# Designing a minibinder for 2-oxoglutarate ferredoxin oxidoreductase subunit beta

This site asked a binder to cover a largely hydrophobic, helical surface while also accommodating the charged side chains around it. Burying leucines and phenylalanines is favorable when the shapes match, but taking water away from a carboxylate is costly unless a polar partner replaces it. The target was the beta subunit of 2-oxoglutarate ferredoxin oxidoreductase from the Terrabacteria group, or possibly one domain of it.

Target sequence: MDNVIDFIAKKKEREERQRAQDLEYYVACHCKLHQPENIDALVDRKVLEMKDHTLFLGFLSILKDEEIEPLEIFQDVFTFEPARFEMDYNMKWWSVVQLAFTFLSILKENEPHTYADFLGLSE

Starting 65-residue minibinder: SNIFFDRLSKVLVRKIREASEAGDHAFADHVTALTELLIERFPDFFTPENLKAMREAVEEYKASQ

Predicted structure:
Amino acid sequence: MDNVIDFIAKKKEREERQRAQDLEYYVACHCKLHQPENIDALVDRKVLEMKDHTLFLGFLSILKDEEIEPLEIFQDVFTFEPARFEMDYNMKWWSVVQLAFTFLSILKENEPHTYADFLGLSE
Amino acid sequence: SNIFFDRLSKVLVRKIREASEAGDHAFADHVTALTELLIERFPDFFTPENLKAMREAVEEYKASQ
Repeated sequence: MDNVIDFIAKKKEREERQRAQDLEYYVACHCKLHQPENIDALVDRKVLEMKDHTLFLGFLSILKDEEIEPLEIFQDVFTFEPARFEMDYNMKWWSVVQLAFTFLSILKENEPHTYADFLGLSE
Repeated sequence: SNIFFDRLSKVLVRKIREASEAGDHAFADHVTALTELLIERFPDFFTPENLKAMREAVEEYKASQ
């Protein structure tokens, strides 16, 4: 019988199941999040609804206007062991990972130089 | 450490109030919706004090509409 990924689903709960699979997938992939190319590949798999995308574009604009730099916490969330991150930041590791991928997805589309600098891909 | 989220919460509260006072309802609506999304999906990013301020600013703006 299947399987770690087999969730109880109704048609309107398939999106909740996909989010749960994404959580389990990101946790299972933690050891691979130290590699920029793995982060980049996971950013390509992130899907935003149009409403959320528009809201997070405004988020990016507000951060730029206020000169708030989020990159340190997002680098630490990918670099630290999850337990260490939660101890140091007093925040749920998974929640910050979800925000970081949402932010990176928007950066990749709208500020590709900043995105590349974050991942260490620029030359 | 968590200065990013502390600053973010204060910026969001201020932007809602400033936009509301300026009559910029398109921007105030946008920032309010973003603030609500962060409260709903990411409440553990913010201290209880910051969450309270964020909720108050949202409710204050909605009551004015």

The starting binder met the target mainly through two helices and the loop after the second. Helix 1 lay near target E66 and I68, helix 2 ran along target L55, F56 and F59, and the loop reached target M91, S95 and L99. All structures and effects on binding described here came from computational prediction, and none was measured. Each variant was made from the current lead and compared with it.

## 1. F5W/L34E

The double change F5W/L34E was predicted to diminish binding relative to the starting design. Binder F5 in helix 1 had rested against target M91 and L99, and binder L34 in helix 2 against target F59. The variant could not be placed reliably on the target. Tryptophan may have been too bulky, or glutamate too costly to bury beside an aromatic ring, but the two effects could not be separated.

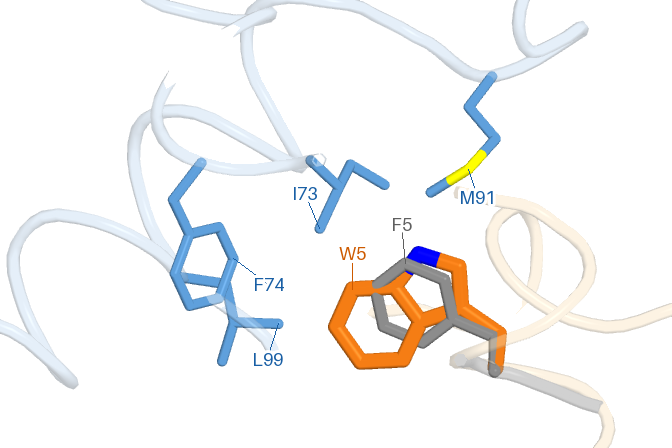
F5W laid onto the earlier design's pose, with the old side chain in gray, the new one in orange and target I73, F74, M91 and L99 in blue. Only one of the repeated predictions is pictured each time, with dashes for its possible hydrogen bonds; the text goes by what most predictions agree on, which may be fewer bonds.

## 2. R7I/R41L

The R7I/R41L variant was predicted to bind worse. Binder R7 in helix 1 had hydrogen-bonded to the backbone of target E66 and leaned on target I68, while binder R41 in helix 2 had formed a salt bridge with target D52. Aliphatic side chains can make neither polar interaction, which may explain why no clear binding mode emerged. Either change could have been responsible.

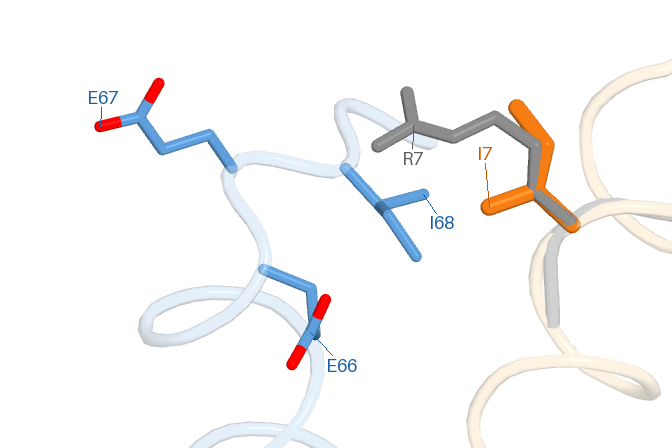
R7I superimposed on the earlier design's pose, beside target E66, E67 and I68.

## 3. F45W

F45W was predicted to be deleterious. In the binder's loop, F45 had sat among target M91, S95, V96 and L99, and with tryptophan there the binder's placement became uncertain. Both side chains are aromatic, so the likely difficulty was fitting the larger indole into this patch.

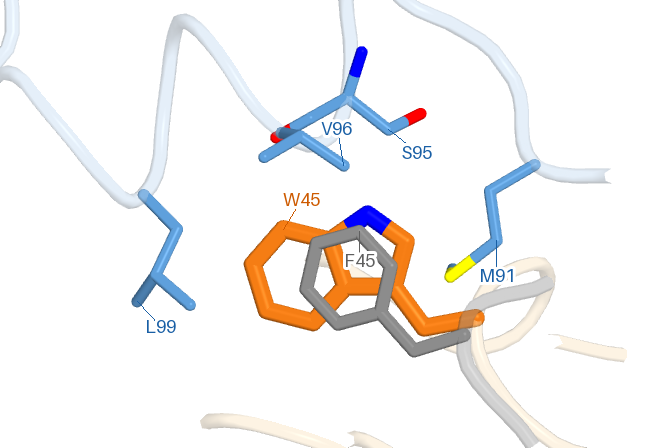
F45W with target M91, S95, V96 and L99.

## 4. F46W

F46W was predicted to be beneficial, and this variant became the current lead. Neither phenylalanine nor tryptophan at this loop position kept a consistent contact with the target. Elsewhere, binder L38 gained contact with target F56, and binder D44 gained a hydrogen bond to target S95. The tryptophan may have adjusted how the loop and helix 2 were presented, but its own contacts did not explain the result.

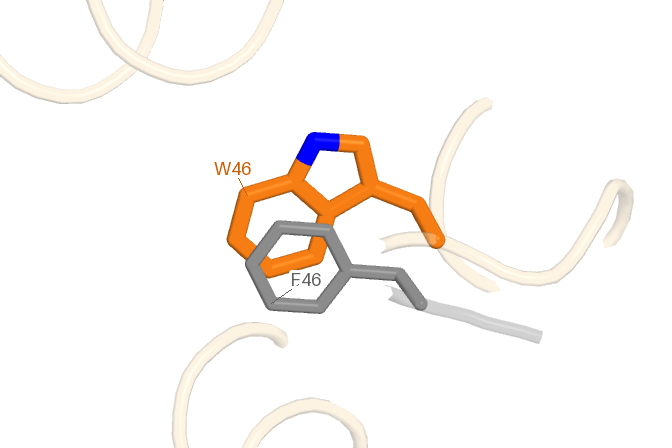
F46W, with no target residue near enough to be drawn.

## 5. F45N

With F45N, the binder was predicted to bind worse than the F46W lead. Asparagine only grazed target M91, K92 and S95, and no longer reached V96 or L99. Binder R41 and F42 picked up contacts with target M50, and F42 also with target S95, but the R41 salt bridge to target D52 and the binder D44 hydrogen bond to target S95 disappeared. Together with F45W, this suggested that position 45 needed a hydrophobic side chain of moderate size.

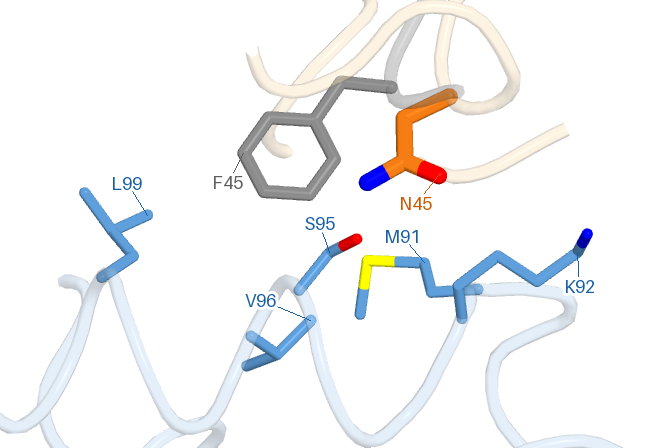
F45N among target M91, K92, S95, V96 and L99.

## 6. R7A

R7A was predicted to diminish binding sharply. Alanine could not reproduce the arginine's hydrogen bond to the backbone of target E66 and offered little surface to target I68, and the modelled complex was poorly defined. As a single change, it indicated that binder R7 mattered even with R41 intact.

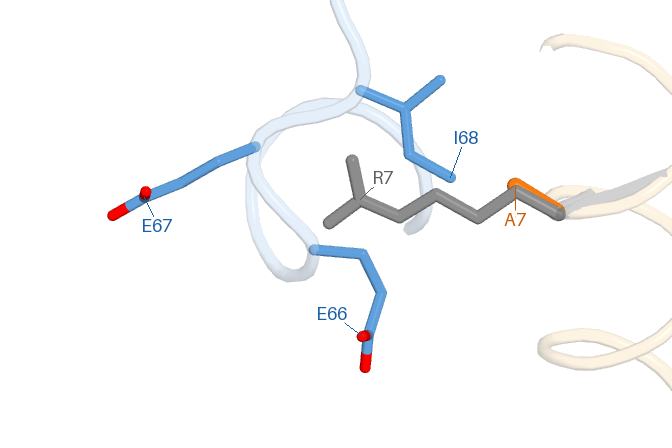
R7A laid onto the earlier design's pose, near target E66, E67 and I68.

## 7. R7E/F42S

The combination R7E/F42S was predicted to be strongly deleterious. It gave no dependable arrangement of the two chains. Glutamate at binder position 7 would have replaced a hydrogen-bond donor with a negative charge near target E66 and E67. Serine removed the ring with which binder F42, in the loop, had touched target Q98 and L99. Both were plausible penalties, and their shares remained unknown.

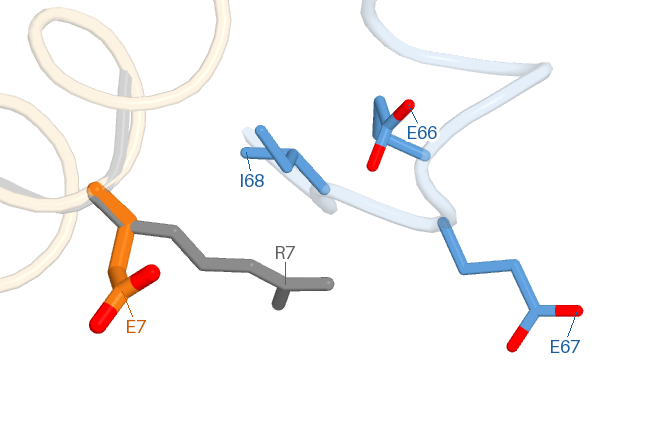
R7E overlaid on the earlier design's pose, with target E66, E67 and I68.

## 8. V31W

The V31W variant was predicted to bind far worse. Binder V31 in helix 2 had been in contact with target I62, and the variant had no convincing position on the target. Closely apposed helices leave little room between them, so tryptophan probably obstructed an approach that the compact valine allowed.

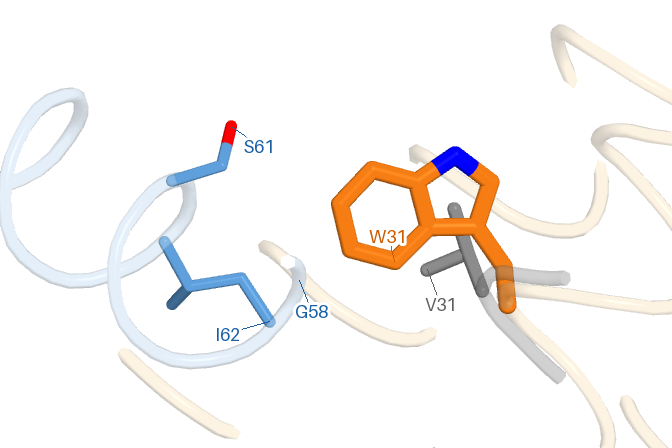
V31W beside target G58, S61 and I62.

## 9. L34F

L34F was predicted to diminish binding. The new ring in helix 2 kept the leucine's contacts with target L55 and F59 and added target F56, while binder L37 and F42 reached target M50. However, binder L38 lost target F56, and binder R41 lost its salt bridge with target D52. The larger side chain seemed to have gained local contact at the cost of interactions farther along the helix.

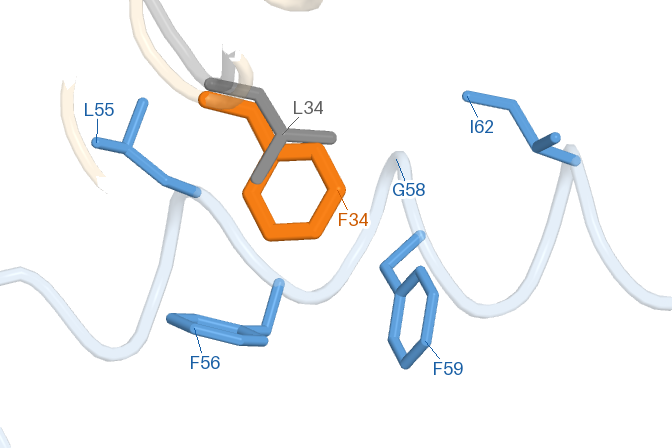
L34F with target L55, F56, G58, F59 and I62.

## 10. D44Y

The loop change D44Y was predicted to be highly deleterious. Binder D44 had lain against target K92 and hydrogen-bonded to target S95, whereas the tyrosine variant could not be positioned with confidence. A short carboxylate suits a site between a lysine and a serine, and a large neutral ring probably matched neither its charge nor its spacing.

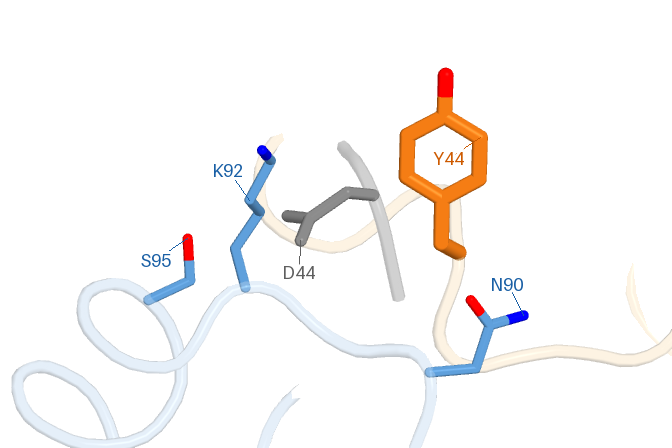
D44Y near target N90, K92 and S95.

## 11. L38H

With L38H, the design was predicted to bind much worse. Binder L38 in helix 2 had touched target F56 in the current lead, and no trustworthy complex emerged after the change. Histidine's ring nitrogens need hydrogen-bond partners when buried, which this hydrophobic part of the target was unlikely to supply.

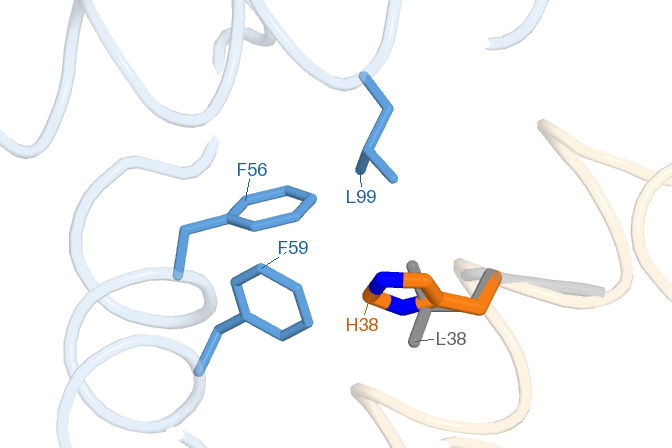
L38H with target F56, F59 and L99.

## 12. F42Y/F45L

The double change F42Y/F45L was predicted to boost binding, and both changes joined F46W in the current lead. Binder Y42 retained the contacts with target Q98 and L99, added target F56 and hydrogen-bonded to target T102. Binder L45 covered target M91, S95, V96 and L99, as phenylalanine had. In helix 1, binder F4 gained target I73 and F74, and binder F5 gained target V96.

Tyrosine's ability to keep an aromatic surface while reaching a threonine offered a reasonable explanation. Neither change was tried alone, however, so the gain could be assigned only to the pair.

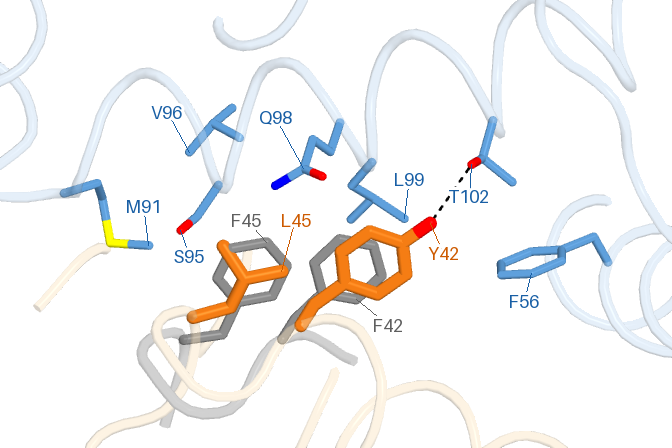
F42Y/F45L with target F56, M91, S95, V96, Q98, L99 and T102.

## 13. R7V

R7V was predicted to diminish binding greatly against the new lead. Binder R7 had still been bonded to the backbone of target E66 and resting on target I68, and the valine variant had no well-defined placement. Valine, like the isoleucine, alanine and glutamate tried here, lacked arginine's reach, positive charge and hydrogen-bond donors. Hydrophobic surface alone appeared to be no substitute.

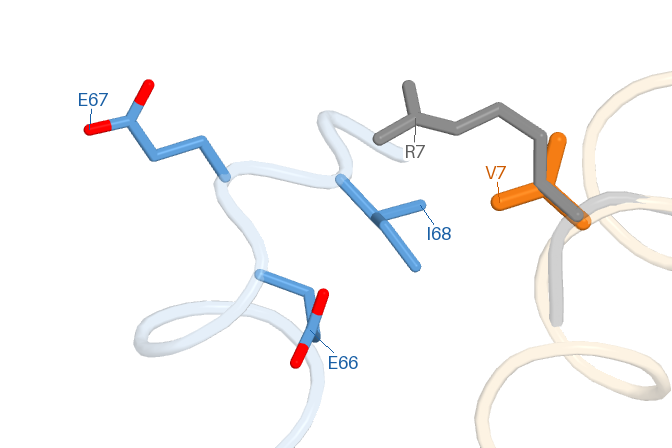
R7V laid onto the earlier design's pose, next to target E66, E67 and I68.

## 14. Y42E

The Y42E variant was predicted to bind far worse. Binder Y42 had touched target F56, Q98 and L99 while hydrogen-bonding to T102, and without it the binding mode was unresolved. Glutamate can accept a hydrogen bond, but it has no ring and would have brought a charge toward hydrophobic side chains. A need for an aromatic residue here also fitted the earlier variant containing F42S.

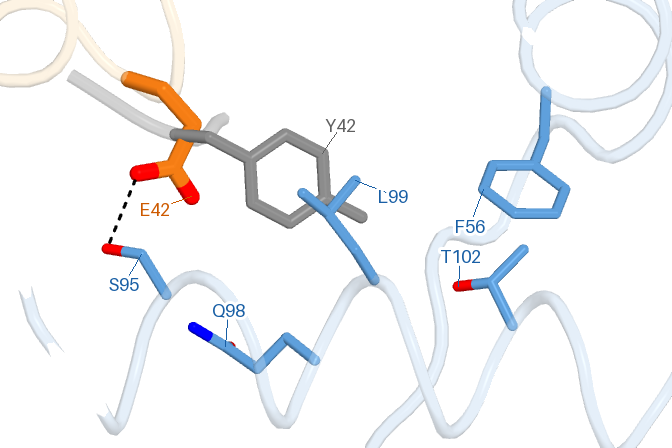
Y42E among target F56, S95, Q98, L99 and T102.

## 15. V11N

V11N was predicted to be severely deleterious. Binder V11 in helix 1 had nestled against target E66 and I68, and the asparagine variant yielded no reliable complex. Although glutamate ends in a charge, its stem is nonpolar. Valine probably covered that stem and the nearby isoleucine better than a polar amide could.

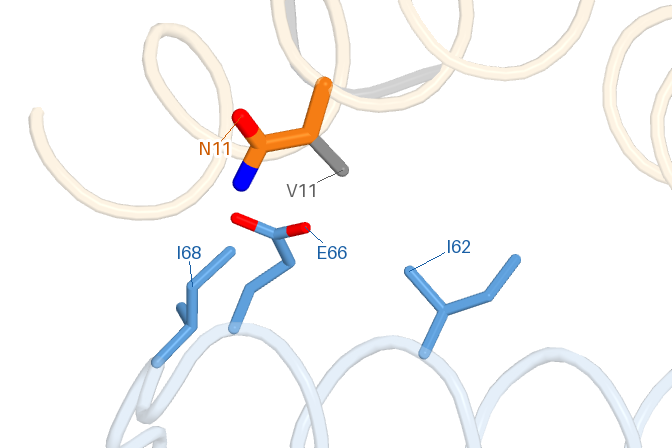
V11N beside target I62, E66 and I68.

## 16. L8I

The L8I variant was predicted to bind better, and the change was kept. Binder L8 in helix 1 had contacted target F59, whereas isoleucine also reached target L63 and I68. Binder F27 gained target I62 and binder L38 gained target F59, while binder F4 lost target L63 and F74 and binder V11 lost target I68. Leucine and isoleucine are isomers, so the benefit probably came from shape, with the shifted branch fitting this patch more closely.

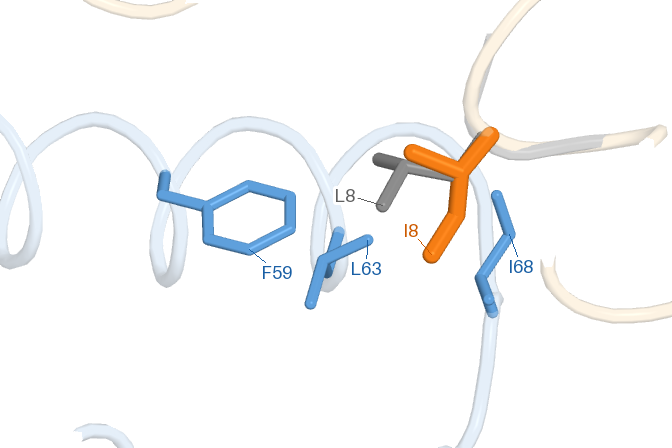
L8I with target F59, L63 and I68.

## The final design

The best design overall carried L8I/F42Y/F45L/F46W. It was predicted to bind far better than the starting design, and its interface was modelled with confidence.

Final sequence: SNIFFDRISKVLVRKIREASEAGDHAFADHVTALTELLIERYPDLWTPENLKAMREAVEEYKASQ

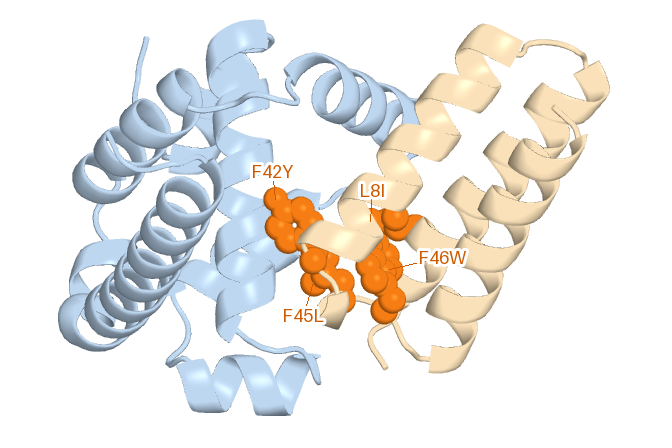
The whole final complex, with the target in pale blue, the binder in pale orange and the side chains that differ from the start as orange spheres.

## What this target wants from a binder

The predictions favored a hydrophobic center built from closely fitting side chains. On binder helix 1, F4 and F5 covered target I68, P70, I73, M91, V96 and L99, with isoleucine preferred at position 8 and valine at 11. On helix 2, binder L34, L37 and L38 covered target L55, F56 and F59, and position 31 did better with valine than with tryptophan.

Around that center, the predictions favored matched polar partners. Arginine at binder position 7, bonded to the backbone of target E66, had the strongest support. Aspartate was preferred at 44, where it formed a salt bridge with target K92 in the final model. Binder R14 and K15 paired with target E66, and binder R41 with target D52, although none of these was changed alone.

In the loop, the favored combination was tyrosine at 42, reaching target T102, and a medium-sized hydrophobic residue at 45, which ended up against target M91 and S95. Tryptophan at 46 appeared to help indirectly.

The changes to avoid, according to the predictions, were larger aromatic side chains at binder positions 31, 34, 44 and 45, polar replacements for the hydrophobic residues at 11, 38 and 45, a carboxylate in place of the ring at 42, and loss of the arginine at 7.